# Reshaping a nanobody against an SCP2 domain-containing protein

Our target was an SCP2 domain-containing protein from Acidimicrobiales.

Target sequence: METLVQRFVNAGKLCRDDEQFRRSTEFWTGALRVGVGGQSVIYRIESGQLVSVTQTANVVKEGDNEFGFEASDATWRNLLAGPTDATTKISANWVGDLTRTGDRAAYWRHYPAMRRLLELMPE

Starting nanobody, numbered sequentially along the chain: QVQLVESGGGLVQAGGSLRLSCAASGRTSGIEISGWFRQAPGKEREFVAVVVVSSGITDYAHSVKGRFTISRDNAKNTVYLQMNSLKPEDTAVYYCAVFQDTRSGFLEIYWGQGTQVTVSS

Predicted starting complex, target first:
Amino acid sequence: METLVQRFVNAGKLCRDDEQFRRSTEFWTGALRVGVGGQSVIYRIESGQLVSVTQTANVVKEGDNEFGFEASDATWRNLLAGPTDATTKISANWVGDLTRTGDRAAYWRHYPAMRRLLELMPE
Amino acid sequence: QVQLVESGGGLVQAGGSLRLSCAASGRTSGIEISGWFRQAPGKEREFVAVVVVSSGITDYAHSVKGRFTISRDNAKNTVYLQMNSLKPEDTAVYYCAVFQDTRSGFLEIYWGQGTQVTVSS
């Protein structure tokens, strides 16, 4: 059985070759972080290229053009289980212990890329 | 494709107010988020404010929070930006933006042509 962190790492592999993700990140050099409990998955982007996907237990602080969100495993599983787009739920601030972090401007500027990552999450 | 037309820009003295409007026409189905970004000469386009169409939830850049208010008339597909207590650093071209899913699974940001706001000291 695949852990949720492993599922997010695998979503990154799918994003690397995804046309919509590439289009949505074309003018972005920065990073997206997804936190699950005490673990983070970091997706680094350079102008439309997903250049790395890394997992860390270290505390991660987002800089300019970097943003993230984190939640418990249970909150993530609840958010991902529904038929409604997860990013719409996150944007409505109505999901459990979920917290948005980092550059608020980057969040909205690159919202389509974040939405696509969550859409590509393997089961 | 959606057509976005901004209006309400202009020249105003510091401390003044302006109200921007952006009417969406043409292909308007699938608009999920409306907002405003701005671009000063020599700078990248920066986030100002958004409103989520379905819920009415808003978010603002720190530099404008408390001074600017975004709102939307869903019947008219028109988003507004009320800008109060304007400062010279608010001088920029203001762009209307919509986040629209016009192809299943392809959410994109579409931009208006921009309206100039100039705040003199």
């Amino acid at each position: 059985m695949e852990t949720l962190v492993q599922r997010f790492v695998n979503a990154g592999k799918l994003c690397r070759d995804d046309e919509q993700f590439r289009r949505s990140t074309e003018f972005w050099t920065g990073a997206l972080r997804v936190g699950v409990g005490g673990q983070s998955v970091i997706y680094r982007i350079e102008s439309g290229q997903l250049v790395s996907v890394t997992q860390t237990a270290n505390v991660v602080k987002e800089g300019d053009n970097e943003f993230g969100f984190e939640a418990s495993d249970a909150t993530w599983r609840n958010l991902l289980a529904g038929p409604t787009d997860a990013t719409t739920k996150i944007s409505a601030n109505w999901v459990g212990d979920l917290t948005r972090t980092g550059d608020r401007a980057a969040y909205w500027r690159h919202y389509p890329a974040m939405r696509r990552l969550l859409e590509l999450m393997p089961e | 494709q959606v057509q976005l037309v901004e209006s309400g820009g202009g020249l105003v003295q510091a401390g003044g107010s302006l109200r921007l409007s952006c009417a969406a026409s043409g292909r308007t189905s699938g608009i999920e988020i409306s907002g405003w970004f701005r671009q000063a000469p020599g700078k990248e386009r920066e986030f100002v404010a958004v409103v989520v169409v379905s819920s009415g939830i808003t978010d603002y850049a720190h530099s404008v929070k408390g001074r600017f208010t975004i709102s939307r008339d869903n019947a008219k597909n028109t988003v507004y930006l009320q800008m109060n207590s304007l400062k010279p650093e608010d001088t920029a071209v203001y762009y209307c933006a919509v986040f629209q899913d016009t192809r299943s699974g392809f959410l994109e940001i579409y931009w208006g042509q921009g309206t100039q706001v100039t705040v003199s000291s």

All structures and changes in binding described here were computed, not measured at the bench.

## 1. F99W and L107P

We began in the binder's CDR3 with F99W and L107P, and predicted binding was reduced. F99 had rested against target W108, Y111 and P112. Tryptophan added a hydrogen bond to the W108 backbone but let go of P112, while proline at 107 lost leucine's contact with target Y111.

Elsewhere, binder E32 gained a hydrogen bond to target Y111, and binder I109 left target P112. The lost packing may have outweighed the new bonds. The starting design remained our template, the best so far.

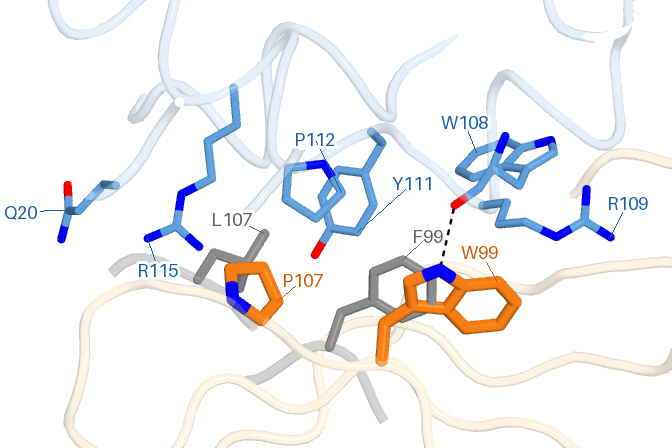
F99W and L107P near target W108, Y111 and P112, with old side chains gray, new ones orange and target residues blue. Throughout, dashed lines are the polar contacts of just the one model drawn; the text follows the consensus of the predictions, so the two can differ.

## 2. L107F and E108M

Next came L107F with E108M, a pair expected to enhance affinity. Phenylalanine kept leucine's partners, target Y111, P112 and R115. Methionine gave up a salt bridge to target R23 and only grazed the surface. Perhaps the larger ring filled its site better, although we could not separate the two replacements. This variant became the template.

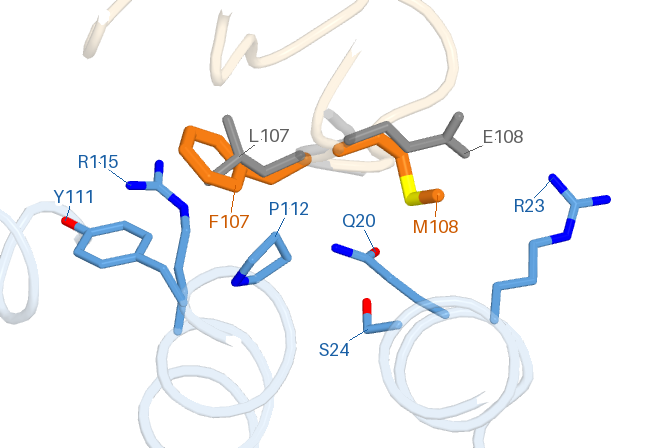
L107F and E108M beside target R23, Y111, P112 and R115.

## 3. V52Y and M108D

Combining V52Y in CDR2 with M108D was predicted to destabilize the complex severely. V52 had sat against target S91, and M108 had brushed target R23, S24 and P112. The variant could not be placed reliably, so we had no new contacts to explain the loss, and the template stood.

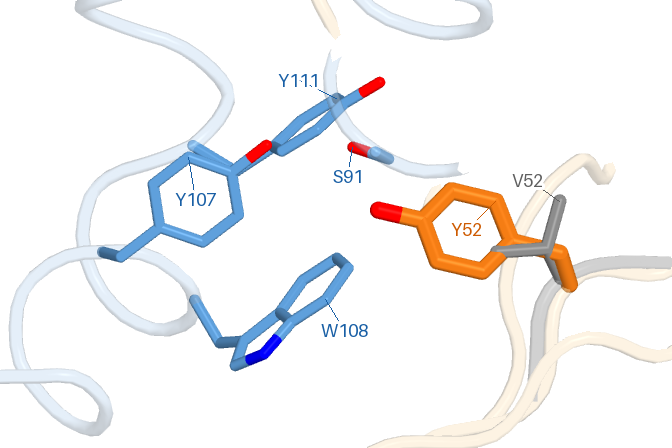
V52Y, overlaid on the template's pose, near target S91, W108 and Y111.

## 4. D59L, F99P, D101H and F107I

With D59L, F99P, D101H and F107I, the nanobody was far less likely to bind, by the model. No trustworthy arrangement emerged. In the template, D59 in CDR2 formed salt bridges with target R100 and R104 and a hydrogen bond with target W108. A leucine side chain could supply none of these, but two aromatic rings also disappeared, leaving several possible causes.

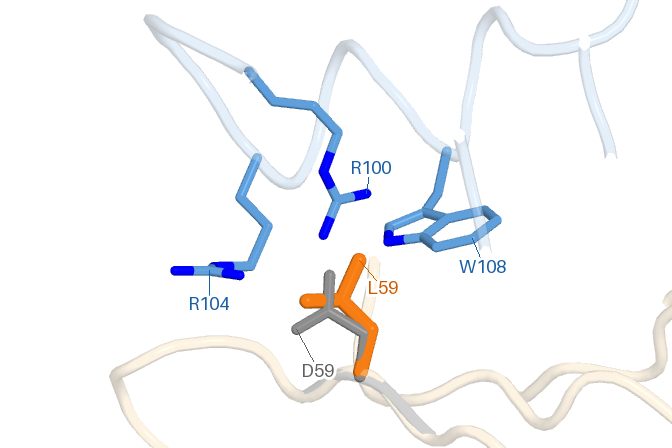
D59L, superimposed on the template's pose, with target R100, R104 and W108.

## 5. F99L and F107L

Predicted binding was sharply reduced by F99L and F107L. Both phenylalanines had touched target Y111, with F99 also reaching W108, and the variant's position was uncertain. Recall that the starting design accommodated leucine at 107. That pointed, by inference, to a need for the aromatic ring at 99.

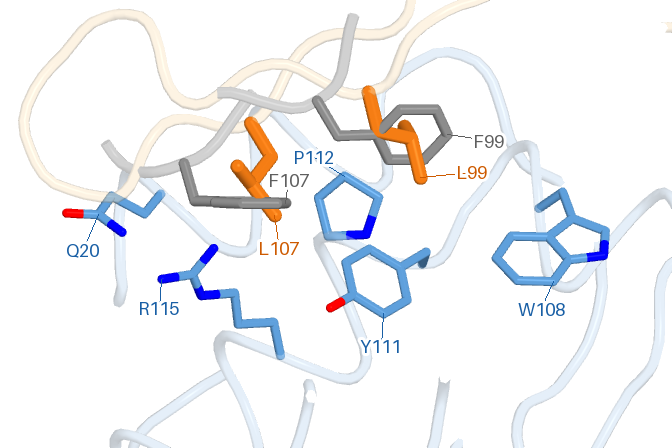
F99L and F107L alongside target W108, Y111, P112 and R115.

## 6. F106W and F107D

The neighboring replacements F106W and F107D were expected to reduce affinity greatly. F106 had lain along target E19, Q20 and R23, and F107 against Y111, P112 and R115. Burying a carboxylate beside tyrosine and proline could have been costly, or tryptophan too bulky. Without a dependable structure, we could not tell.

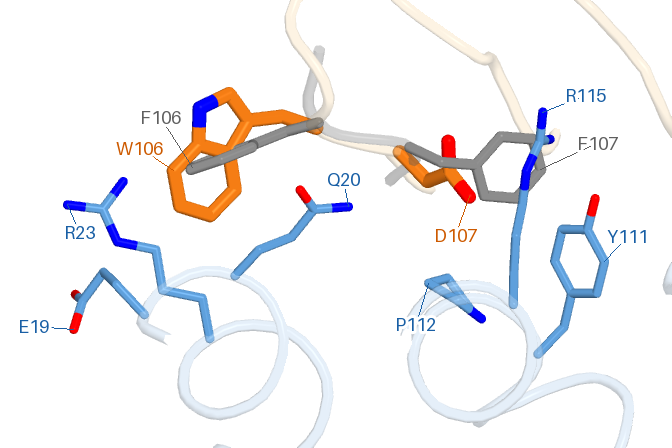
F106W and F107D near target Q20, R23, Y111 and P112.

## 7. I57P, F106S, F107L and M108E

This variant combined I57P and F106S with the reversions F107L and M108E, and it was less likely to bind, by the model. Proline lost the CDR2 contact with target A92. Serine kept target Q20 and hydrogen-bonded to R23, but no longer covered E19.

L107 retained the same partners, and E108 recovered its salt bridge to target R23. Thinner packing was a plausible cause of the decline, and the template stayed as it was.

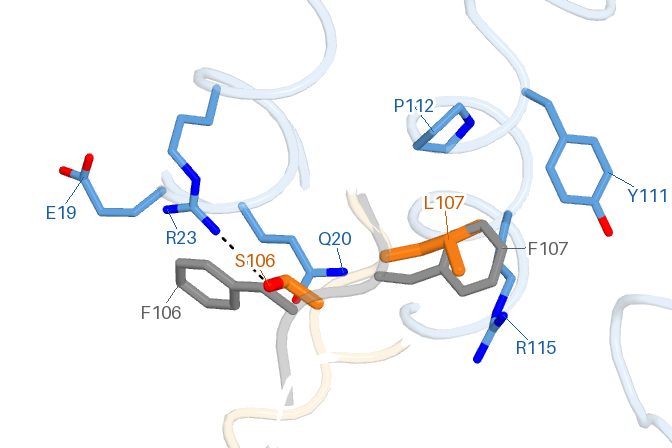
F106S and F107L with target E19, Q20, R23 and Y111.

## 8. G105K and F106M

After G105K and F106M, predicted binding was essentially unchanged. Lysine, like glycine before it, only skimmed target Q20. Methionine lost target E19 but still lay against Q20 and R23, suggesting that position 106 did not require a ring. Neither replacement was carried forward.

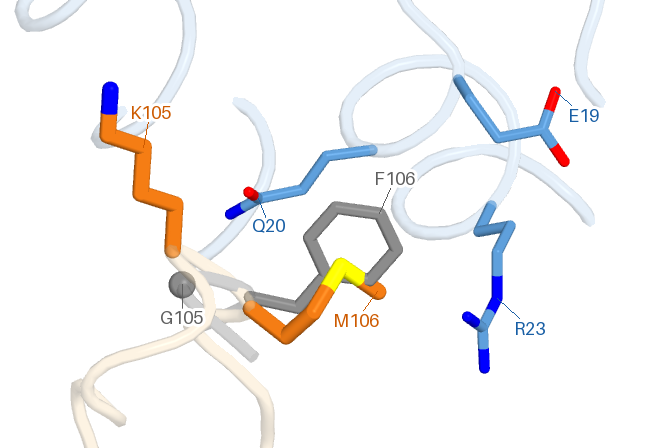
G105K and F106M beside target E19, Q20 and R23.

## 9. D59N, D101Y, F107R and M108W

Together, D59N, D101Y, F107R and M108W were predicted to destabilize the complex strongly. The variant found no convincing placement, so only the old contacts offered clues. Asparagine removed the charge facing target R100 and R104, while arginine brought a positive charge to a position beside target R115. Either could have hurt, as could the added bulk at 101 and 108.

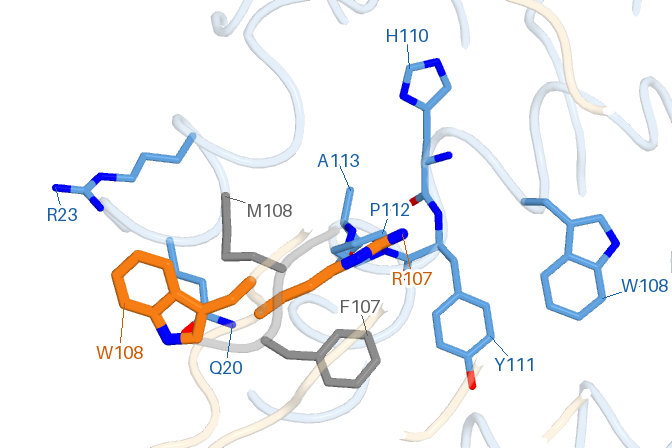
F107R and M108W, laid onto the template's pose, near target Q20, R23, Y111 and P112.

## 10. I57L and F106V

Then came I57L and F106V, which were expected to reduce affinity. Isoleucine had nestled against target A92, whereas leucine only brushed S91, A92 and N93. Valine at 106 held target Q20 but lost E19 and R23. Both positions stayed hydrophobic, so shape and reach probably mattered. The template was still variant 2.

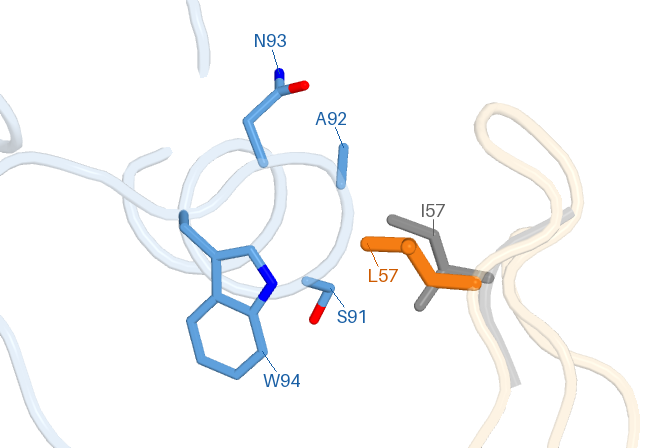
I57L next to target S91, A92 and N93.

## 11. V52Y, F99W, D101E and F107L

With V52Y, F99W, D101E and F107L, predicted binding was improved. Where valine had met only target S91, Y52 spread over T88, S91 and W108 and hydrogen-bonded to S91 and Y111. W99 kept its aromatic partners, reached target P112 and donated a hydrogen bond to the W108 backbone. The longer E101 turned a glancing contact with target R115 into a salt bridge, and L107 kept phenylalanine's partners. Elsewhere, binder F37 picked up target A105, while binder D59 lost its packing against target R104.

Notice that V52Y and F99W had each appeared in an unfavorable variant, so their value may have depended on the accompanying replacements. All four entered the new template.

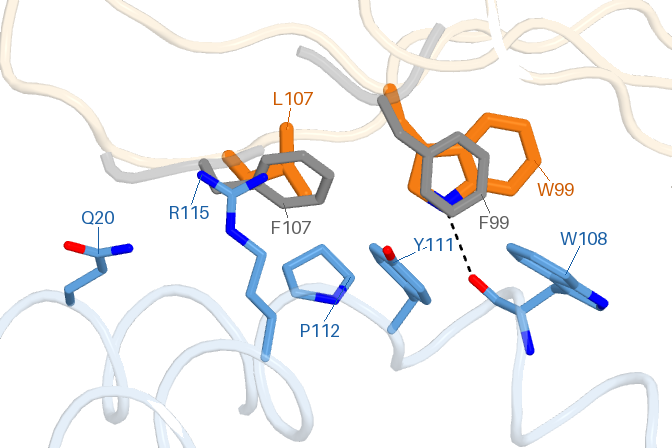
F99W and F107L among target W108, Y111, P112 and R115.

## 12. E32D, V50W, D59M and W99V

The set E32D, V50W, D59M and W99V left the nanobody much less likely to bind, by the model. E32 in CDR1 had paired with target R115, and binder V50, D59 and W99 had all converged on target W108. Disturbing that cluster and removing the charge at 59 seemed a likely explanation, although no reliable structure was available to confirm it.

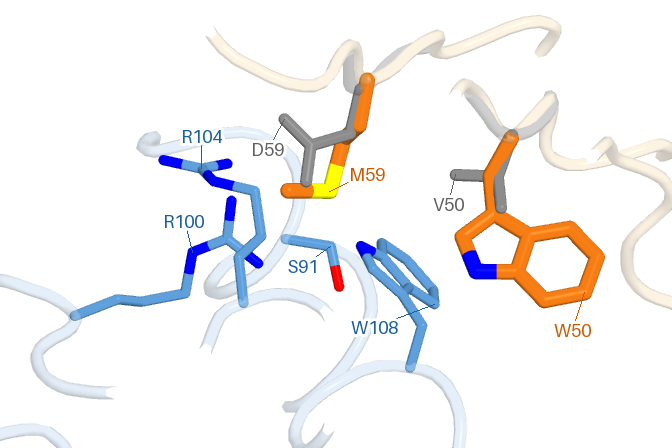
V50W and D59M, overlaid on the template's pose, near target R100, R104 and W108.

## 13. Y52G, W99F, E101K and I109T

Predicted binding was greatly reduced by Y52G, W99F, E101K and I109T. Glycine lost the whole tyrosine network, and F99 gave up both target P112 and the bond to the W108 backbone. K101 found a salt bridge with target E119 but sat close to the like-charged R115.

Binder I109 had leaned on target R109 and P112, whereas threonine scarcely reached P112. Binder R45 also lost its backbone hydrogen bond to target R109. Several losses probably added up, and we kept the template.

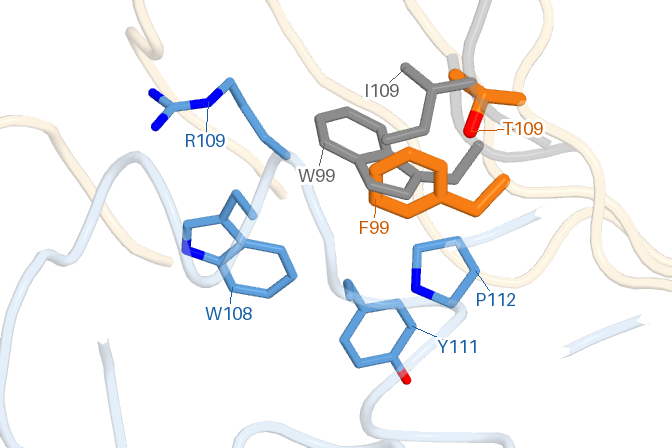
W99F and I109T beside target W108, R109, Y111 and P112.

## 14. F106L and M108D

The pair F106L and M108D was predicted to stabilize the complex. Leucine preserved the contacts with target E19, Q20 and R23. Aspartate settled against R23 and formed a salt bridge where methionine had made little contact. Binder L107 also gained a backbone hydrogen bond to target Q20, and binder Y52 closed onto target Y111, although binder F37 lost target W108.

Charge pairing plausibly helped. Yet Y52 and D108 had also occurred together in variant 3, which suggested that the surrounding CDR3 residues mattered. This variant became the template.

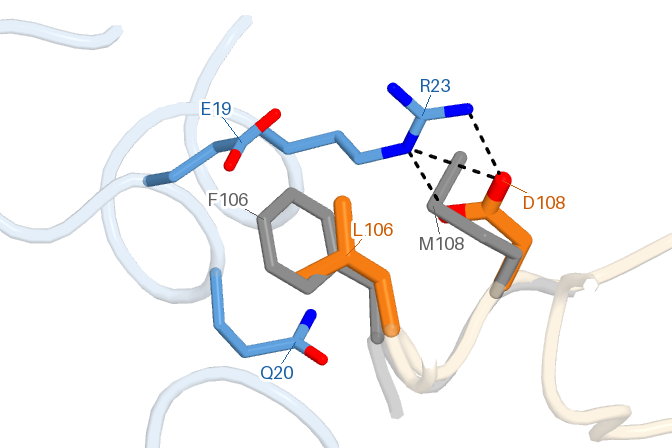
F106L and M108D with target E19, Q20 and R23.

## 15. E32V and I109T

E32V with I109T was expected to reduce affinity substantially. Valine abolished the salt bridge to target R115, and threonine again lost target R109 and nearly all contact with P112. Packing also slipped between binder Y52 and target Y111, and between binder L106 and target E19. Either replacement could have been responsible, and neither was kept.

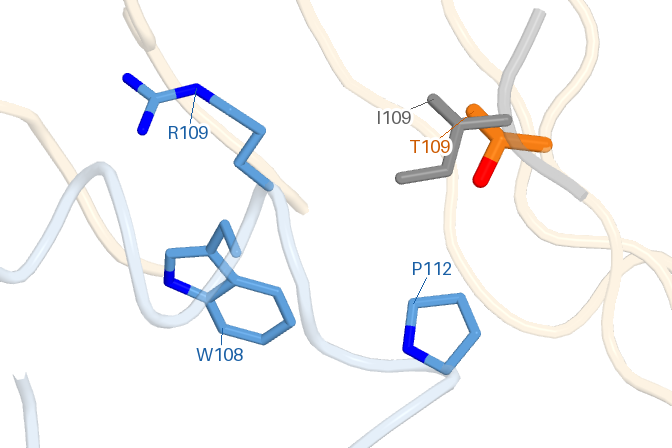
I109T near target W108, R109 and P112.

## What the predictions favored

The best design was variant 14, with a confidently modelled interface and predicted binding far improved over the start. Its net replacements were V52Y, F99W, D101E, F106L and E108D.

Final sequence: QVQLVESGGGLVQAGGSLRLSCAASGRTSGIEISGWFRQAPGKEREFVAVVYVSSGITDYAHSVKGRFTISRDNAKNTVYLQMNSLKPEDTAVYYCAVWQETRSGLLDIYWGQGTQVTVSS

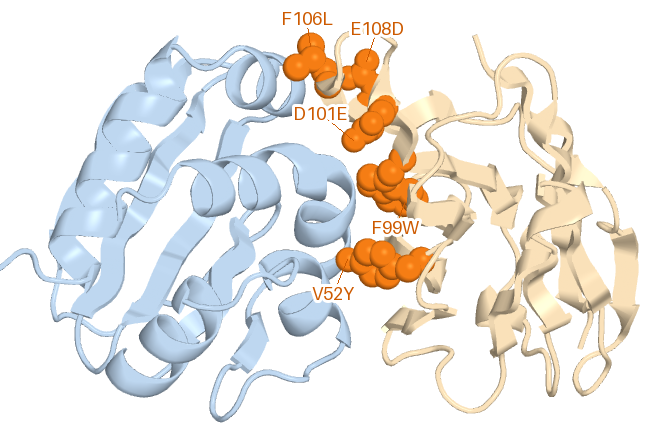
The final complex, with the target pale blue, the binder pale orange and side chains that differ from the start as orange spheres.

So what did this target want? The predictions favored enclosing target W108, Y111 and P112 in aromatic and hydrophobic side chains. Binder Y52 and W99 combined rings with hydrogen bonds, supported by I33, F47, V50, L107 and I109. At the edges, the predictions favored isoleucine at 57 and accepted leucine, methionine or phenylalanine at 106.

Around that core, they favored acids facing the target's arginines: binder E32 with R115, D59 with R100 and R104, and D108 with R23. The case for binder E101 was weaker, since its salt bridge was not among the final contacts.

The combinations to avoid, by the model, removed the acids at 32 or 59, took the aromatic ring from 99, put a charge at 107 or shrank 52 or 109. Because every variant carried several replacements, these preferences applied to side chains in combination, and none was established alone.